The target is a histone acetyltransferase from Betaproteobacteria: MQSTAFTLDIPFLRPMHPTDLPAILAVQRQCYVPEMNEDESTWRGRLAAAADFTWVAEIGGEVGAYLATYPSHLDKVTPLGGEFVVTGAADCLYVHDLAVAPAASGSGLGARLVEHALQAARRQDLAQAALVCVQDAFAFWQRCGFAERRPLAPAATAALATYPPPARYMWRSID

The starting binder is a nanobody: DVQLVESGGGLVQPGGSLRLSCAASESDFEYYLMAWYRQGPGEQRELVAVINYDGLTQYADSVKGRFTISRDNAKNMVYLLMSNLRPEDTAVYYCNRLDGSPWGQGTQVTVSS

The site spans a target loop from Phe6 to Pro11, a strand carrying Phe12 and Leu13, and a helical face bearing Arg112, His116 and Arg123. The nanobody's CDR2 lies along the largely hydrophobic loop and strand, joined by framework Leu47 and CDR3 Leu98, while CDR1 reaches the helix. Numbering runs sequentially along each chain and follows no antibody scheme. All structures and outcomes here are computed predictions, with no binding measured.

## Trial 1: Positions 30 and 58

Q: What happens when the binder changes Glu30 to Tyr in CDR1 and Gln58 to Met in CDR2?

A: The variant scores far below the starting design, which remains the template, the design each trial builds on. No reliable pose emerges. Glu30 has no stable contact, but Gln58 rests against target Phe6 and Leu8 and hydrogen bonds to the backbone of Thr7 and Asp9. Methionine cannot replace those bonds, a plausible cause, though Tyr30 may contribute.

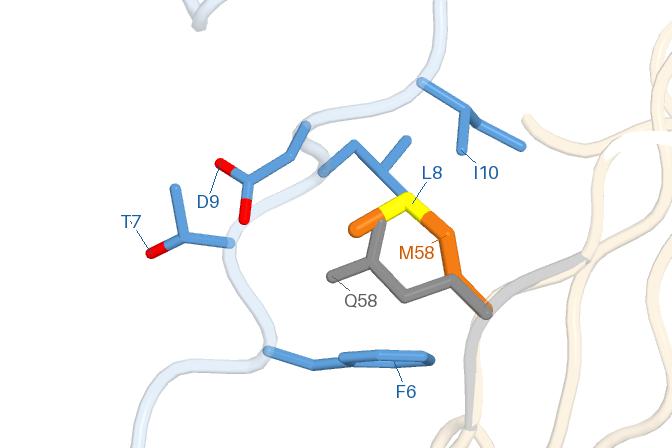
Gln58 to Met is overlaid on the template's pose, with the old side chain gray, the new one orange and target residues Phe6 to Ile10 blue. In every panel, a dashed line is a polar contact in that particular model; the text goes by what most predictions agree on, which may be fewer bonds.

## Trial 2: Positions 28 and 52

Q: How does the binder fare with Asp28 to Asn in CDR1 and Asn52 to Lys in CDR2?

A: Predicted affinity decreases sharply, and the binder's placement becomes uncertain. In the template, Asp28 forms a salt bridge with target Arg123, while Asn52 touches target Ile10 and hydrogen bonds to the Pro11 backbone. Neutralizing the acid and putting a long cation in place of a short amide could each be costly.

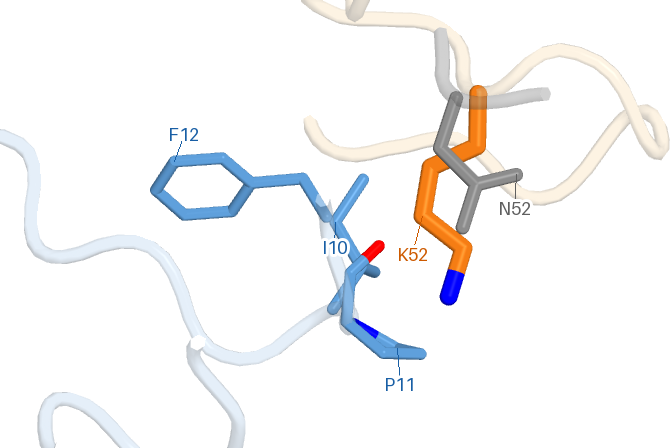
Asn52 to Lys is overlaid on the template's pose beside target Ile10, Pro11 and Phe12.

## Trial 3: Positions 33 and 54

Q: What about Leu33 to Met in CDR1 with Asp54 to Tyr in CDR2?

A: This pair is far inferior by the score and gives no dependable complex. The template's Leu33 sits against target Ile10 and Phe12, and its Asp54 pairs with target Arg112. Methionine stays hydrophobic, whereas tyrosine removes a charge and adds bulk, making it the likelier culprit.

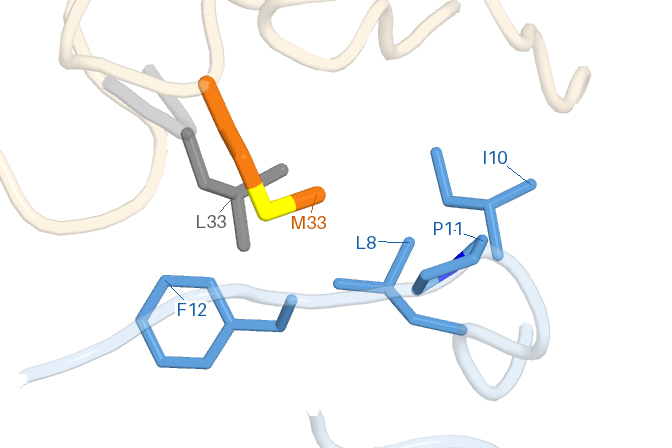
Leu33 to Met is shown with target Leu8, Ile10, Pro11 and Phe12.

## Trial 4: Positions 31 and 98

Q: What comes of Tyr31 to Phe in CDR1 and Leu98 to Phe in CDR3?

A: Predicted affinity increases, and both substitutions enter the template. Without its hydroxyl, the ring at 31 keeps its contact with target His116 and adds Leu13. Phe98 meets target Leu8 and Phe12, as leucine does, and binder Gln58 picks up target Ile10. Nonpolar rings seem to suit both patches, although neither substitution can be credited alone.

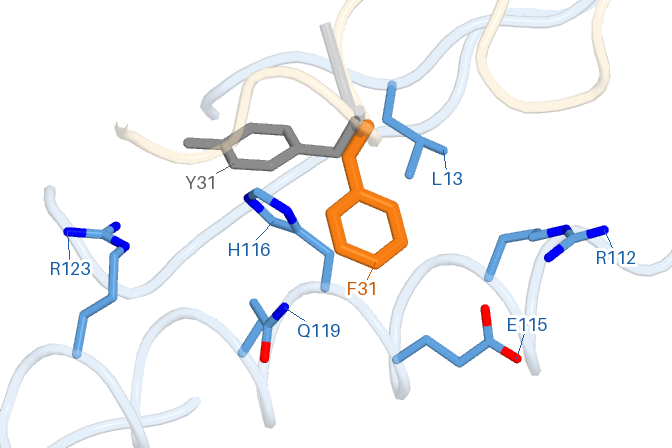
Tyr31 to Phe appears among target residues including Leu13, Arg112 and His116.

## Trial 5: Positions 31 and 59

Q: Where do Phe31 to Gln and, in CDR2, Tyr59 to Phe leave the binder?

A: It scores below the template, so neither is kept. Gln31 retains target His116 and gains a hydrogen bond to Gln119, but lets go of Leu13. Either ring at 59 only grazes target Phe6. Binder Asp28 shifts its packing from target His116 to Arg123, while binder Leu56 and Gln58 lose target Pro11 and Ile10, respectively. The new bond apparently does not repay the lost hydrophobic contact.

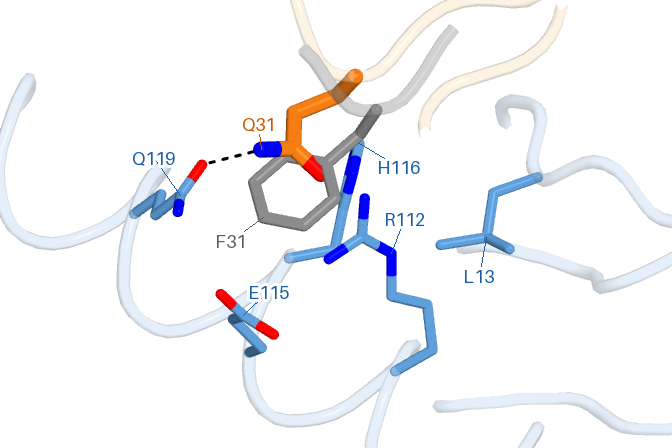
Phe31 to Gln is shown near target Leu13, His116 and Gln119.

## Trial 6: Positions 27 and 98

Q: What is the effect of Ser27 to Val in CDR1 together with Phe98 to Met?

A: The variant is inferior by the score, and the template stands. Ser27 just brushes target Arg123, and Val27 has no lasting contact. Met98 keeps target Leu8 but loses Phe12. Binder Leu33 gains target Ile10, yet binder Gln58 loses it and Phe31 parts from target Leu13. A flexible chain at 98 may cover its patch less well than a ring.

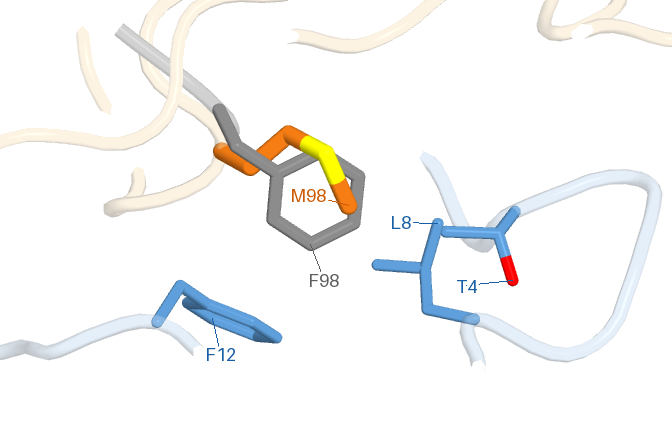
Phe98 to Met is shown with target Thr4, Leu8 and Phe12.

## Trial 7: Positions 27 and 98 again

Q: And if Ser27 to Val comes with Phe98 to His?

A: The score is about level, and the template is retained. His98 contacts both target Leu8 and Phe12, Val27 now leans on target Arg123, and binder Leu33 gains target Ile10. This variant differs from the previous one only at 98, so histidine outperforms methionine in this background. That suggests a flat ring is useful here even when it is somewhat polar.

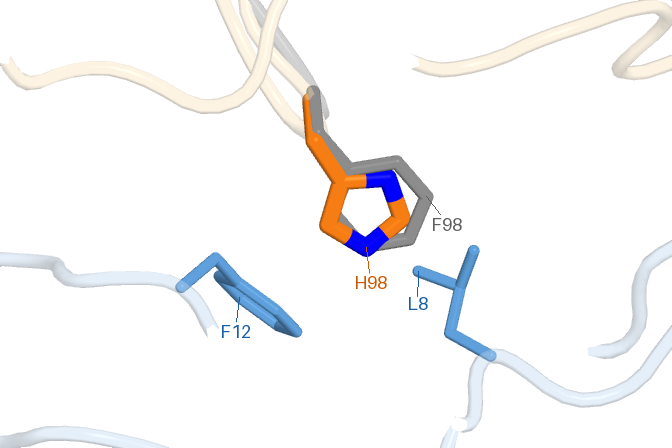
Phe98 to His appears beside target Leu8 and Phe12.

## Trial 8: Positions 33 and 53

Q: How does Leu33 to Met do alongside Tyr53 to Glu in CDR2?

A: Predicted affinity decreases, and the pair is dropped. Met33 reaches target Leu8 and Ile10 as well as Phe12. Glu53 stays against target Arg112 and adds a salt bridge, but gives up tyrosine's contacts with Phe12 and Leu13. Binder Tyr32 and Asp54 gain packing on target His116 and Arg112, while binder Asp28, Phe31 and Leu56 lose target His116, Leu13 and Pro11, respectively. Covering the strand probably matters more than another charge pair.

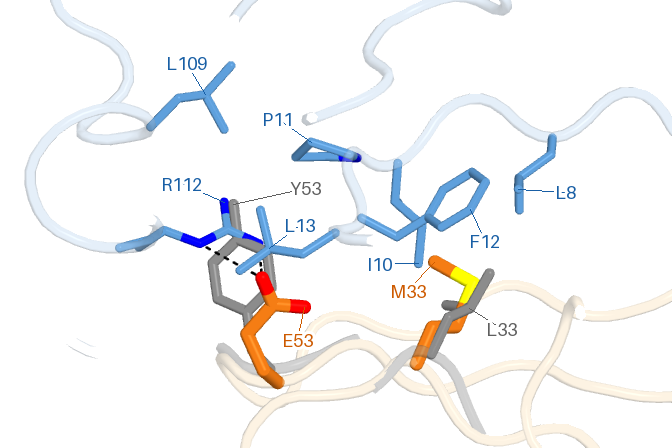
Tyr53 to Glu and Leu33 to Met are shown with target residues including Ile10, Phe12, Leu13 and Arg112.

## Trial 9: Positions 31 and 54

Q: What follows from Phe31 to Ile and Asp54 to Tyr?

A: The variant scores far below the template and cannot be placed reliably. It gives up both the ring that meets target Leu13 and His116 and the acid that pairs with Arg112. Branched isoleucine may fit poorly where a ring lies, but Tyr54 also features in the steep drop of trial 3, so the blame is unresolved.

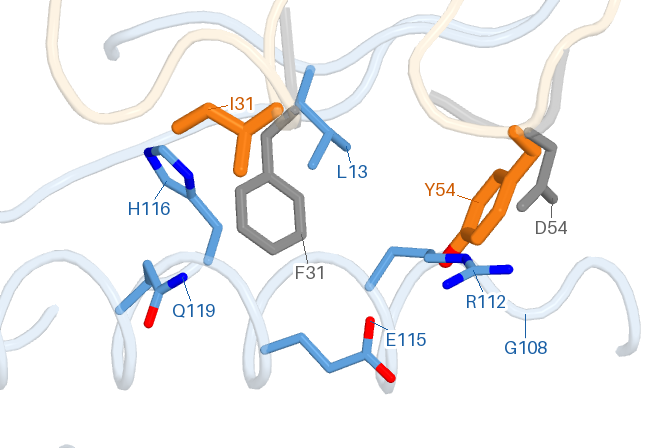
Phe31 to Ile and Asp54 to Tyr are overlaid on the template's pose near target Leu13, Arg112 and His116.

## Trial 10: Positions 30 and 54

Q: What do Glu30 to Asp and Asp54 to Asn do together?

A: The result is superior by the score and becomes the template. The salt bridge to target Arg112 changes hands: Asp30 now makes it, where the longer glutamate has no regular partner, and Asn54 is left without a stable contact. Binder Tyr53 also gains target Leu109. The arginine may be better served from CDR1, though the two substitutions are not tested separately.

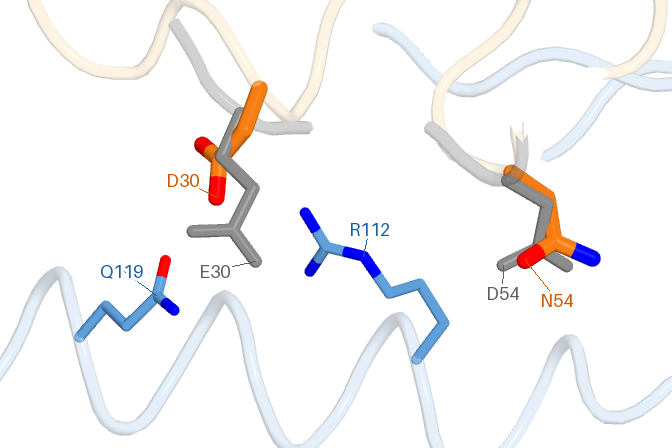
Glu30 to Asp and Asp54 to Asn are shown with target Arg112 and Gln119.

## Trial 11: Positions 31 and 57

Q: How does the binder respond to Phe31 to Thr and, in CDR2, Thr57 to Leu?

A: Predicted affinity decreases steeply, with no trustworthy pose. In the current template, Phe31 nestles among target Leu13, Arg14, Trp55 and His116, whereas Thr57 only skims target Ile10. Threonine is probably too small to fill the ring's place, although Leu57 could do harm of its own.

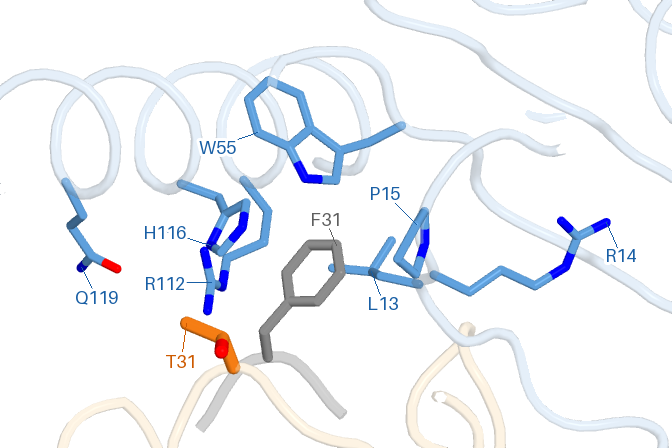
Phe31 to Thr is overlaid on the template's pose near target Leu13, Arg14, Trp55 and His116.

## Trial 12: Positions 28 and 99

Q: What about Asp28 to Ser with Asp99 to Gly in CDR3?

A: By the score this variant is far inferior, and its pose is unresolved. The template's Asp28 lies against target His116 and bridges to Arg123, a charge pairing serine cannot make. Asp99 has no consistent target contact, but glycine there might loosen the loop that carries Phe98.

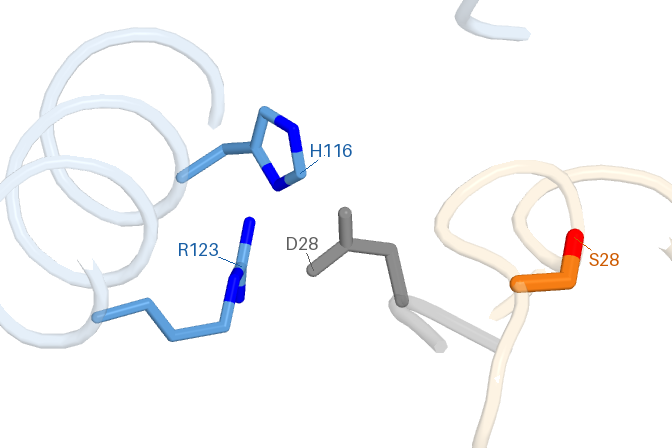
Asp28 to Ser is overlaid on the template's pose beside target His116 and Arg123.

## Trial 13: Positions 31 and 98

Q: What happens with Phe31 to Glu and Phe98 to Asn?

A: The design scores far below the template, and no convincing complex forms. Polar side chains replace both the ring beside target Leu13, Arg14, Trp55 and His116 and the ring on Leu8 and Phe12. They likely offer too little nonpolar surface to offset the cost of shedding their water.

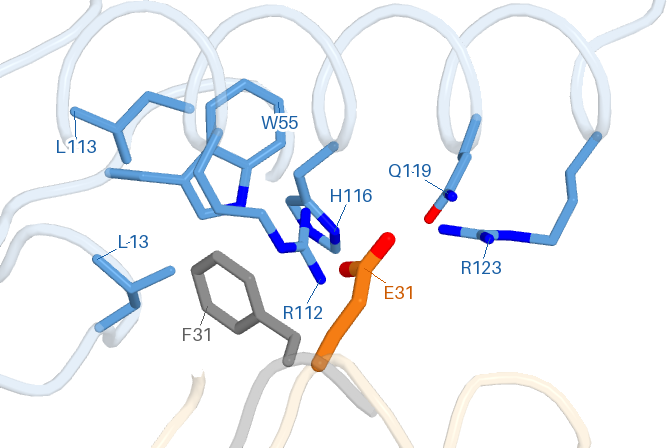
Phe31 to Glu is overlaid on the template's pose near target Leu13, Trp55 and His116.

## Trial 14: Positions 28 and 52

Q: How do Asp28 to Glu and Asn52 to Ala compare with the template?

A: Predicted affinity decreases greatly, leaving the binder without a settled position. Glutamate keeps the charge that pairs with target Arg123, but its extra length may spoil the fit beside His116. Alanine cannot make a side-chain hydrogen bond to the target's Pro11 backbone and offers Ile10 less surface. Either could explain the loss.

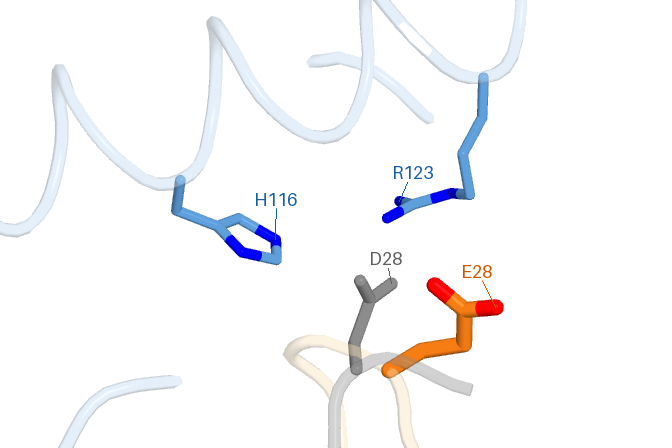
Asp28 to Glu is overlaid on the template's pose next to target His116 and Arg123.

## Trial 15: Positions 52 and 56

Q: What results from Asn52 to Ser and Leu56 to Ile, both in CDR2?

A: The pair is far inferior by the score, again without a reliable pose. Both template residues touch target Ile10. Serine may be too short to reach the Pro11 backbone as asparagine does, and isoleucine branches closer to the main chain than leucine, which could disturb the packing.

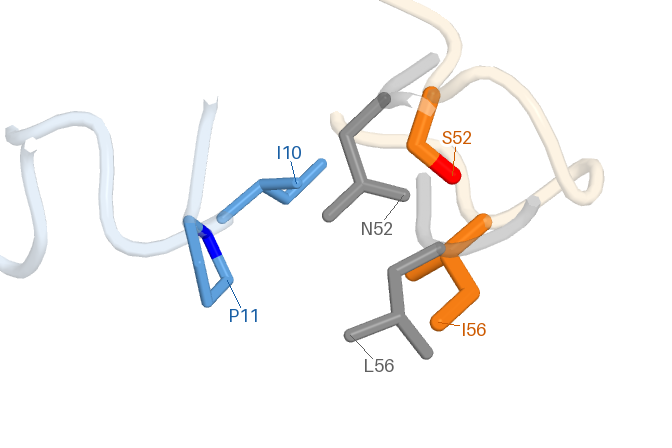
Asn52 to Ser and Leu56 to Ile are shown with target Ile10 and Pro11.

## The resulting design

The best design is the template from trial 10: DVQLVESGGGLVQPGGSLRLSCAASESDFDFYLMAWYRQGPGEQRELVAVINYNGLTQYADSVKGRFTISRDNAKNMVYLLMSNLRPEDTAVYYCNRFDGSPWGQGTQVTVSS

It carries Glu30 to Asp, Tyr31 to Phe, Asp54 to Asn and Leu98 to Phe. It scores far above the start, and its interface is predicted with confidence.

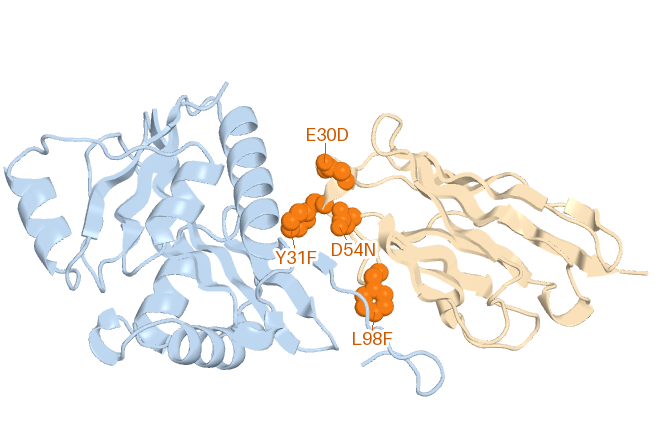
The final complex shows the target in pale blue, the binder in pale orange and the substituted side chains as orange spheres.

## What this target wants

The predictions favor rings at binder positions 31, 53 and 98. Phe31 fits by target Leu13, Trp55 and His116, Tyr53 spans the target's strand and helix, and Phe98 covers target Leu8 and Phe12, where histidine also appears tolerated. Along the target loop, they favor hydrophobic support from binder Leu47, Val50 and Leu56, with Leu33 on the adjoining strand and the amides of Asn52 and Gln58 bonding to the target backbone. At the helix, they favor short acids, with binder Asp28 facing target Arg123 and binder Asp30 facing target Arg112.

The predictions disfavor nonaromatic residues at 31 or 98, glutamate at 53, tyrosine at 54, and the replacements tried for Asp28, Asn52 and Gln58, even conservative ones. Because substitutions come in pairs, these preferences are inferences, firmest where several trials agree.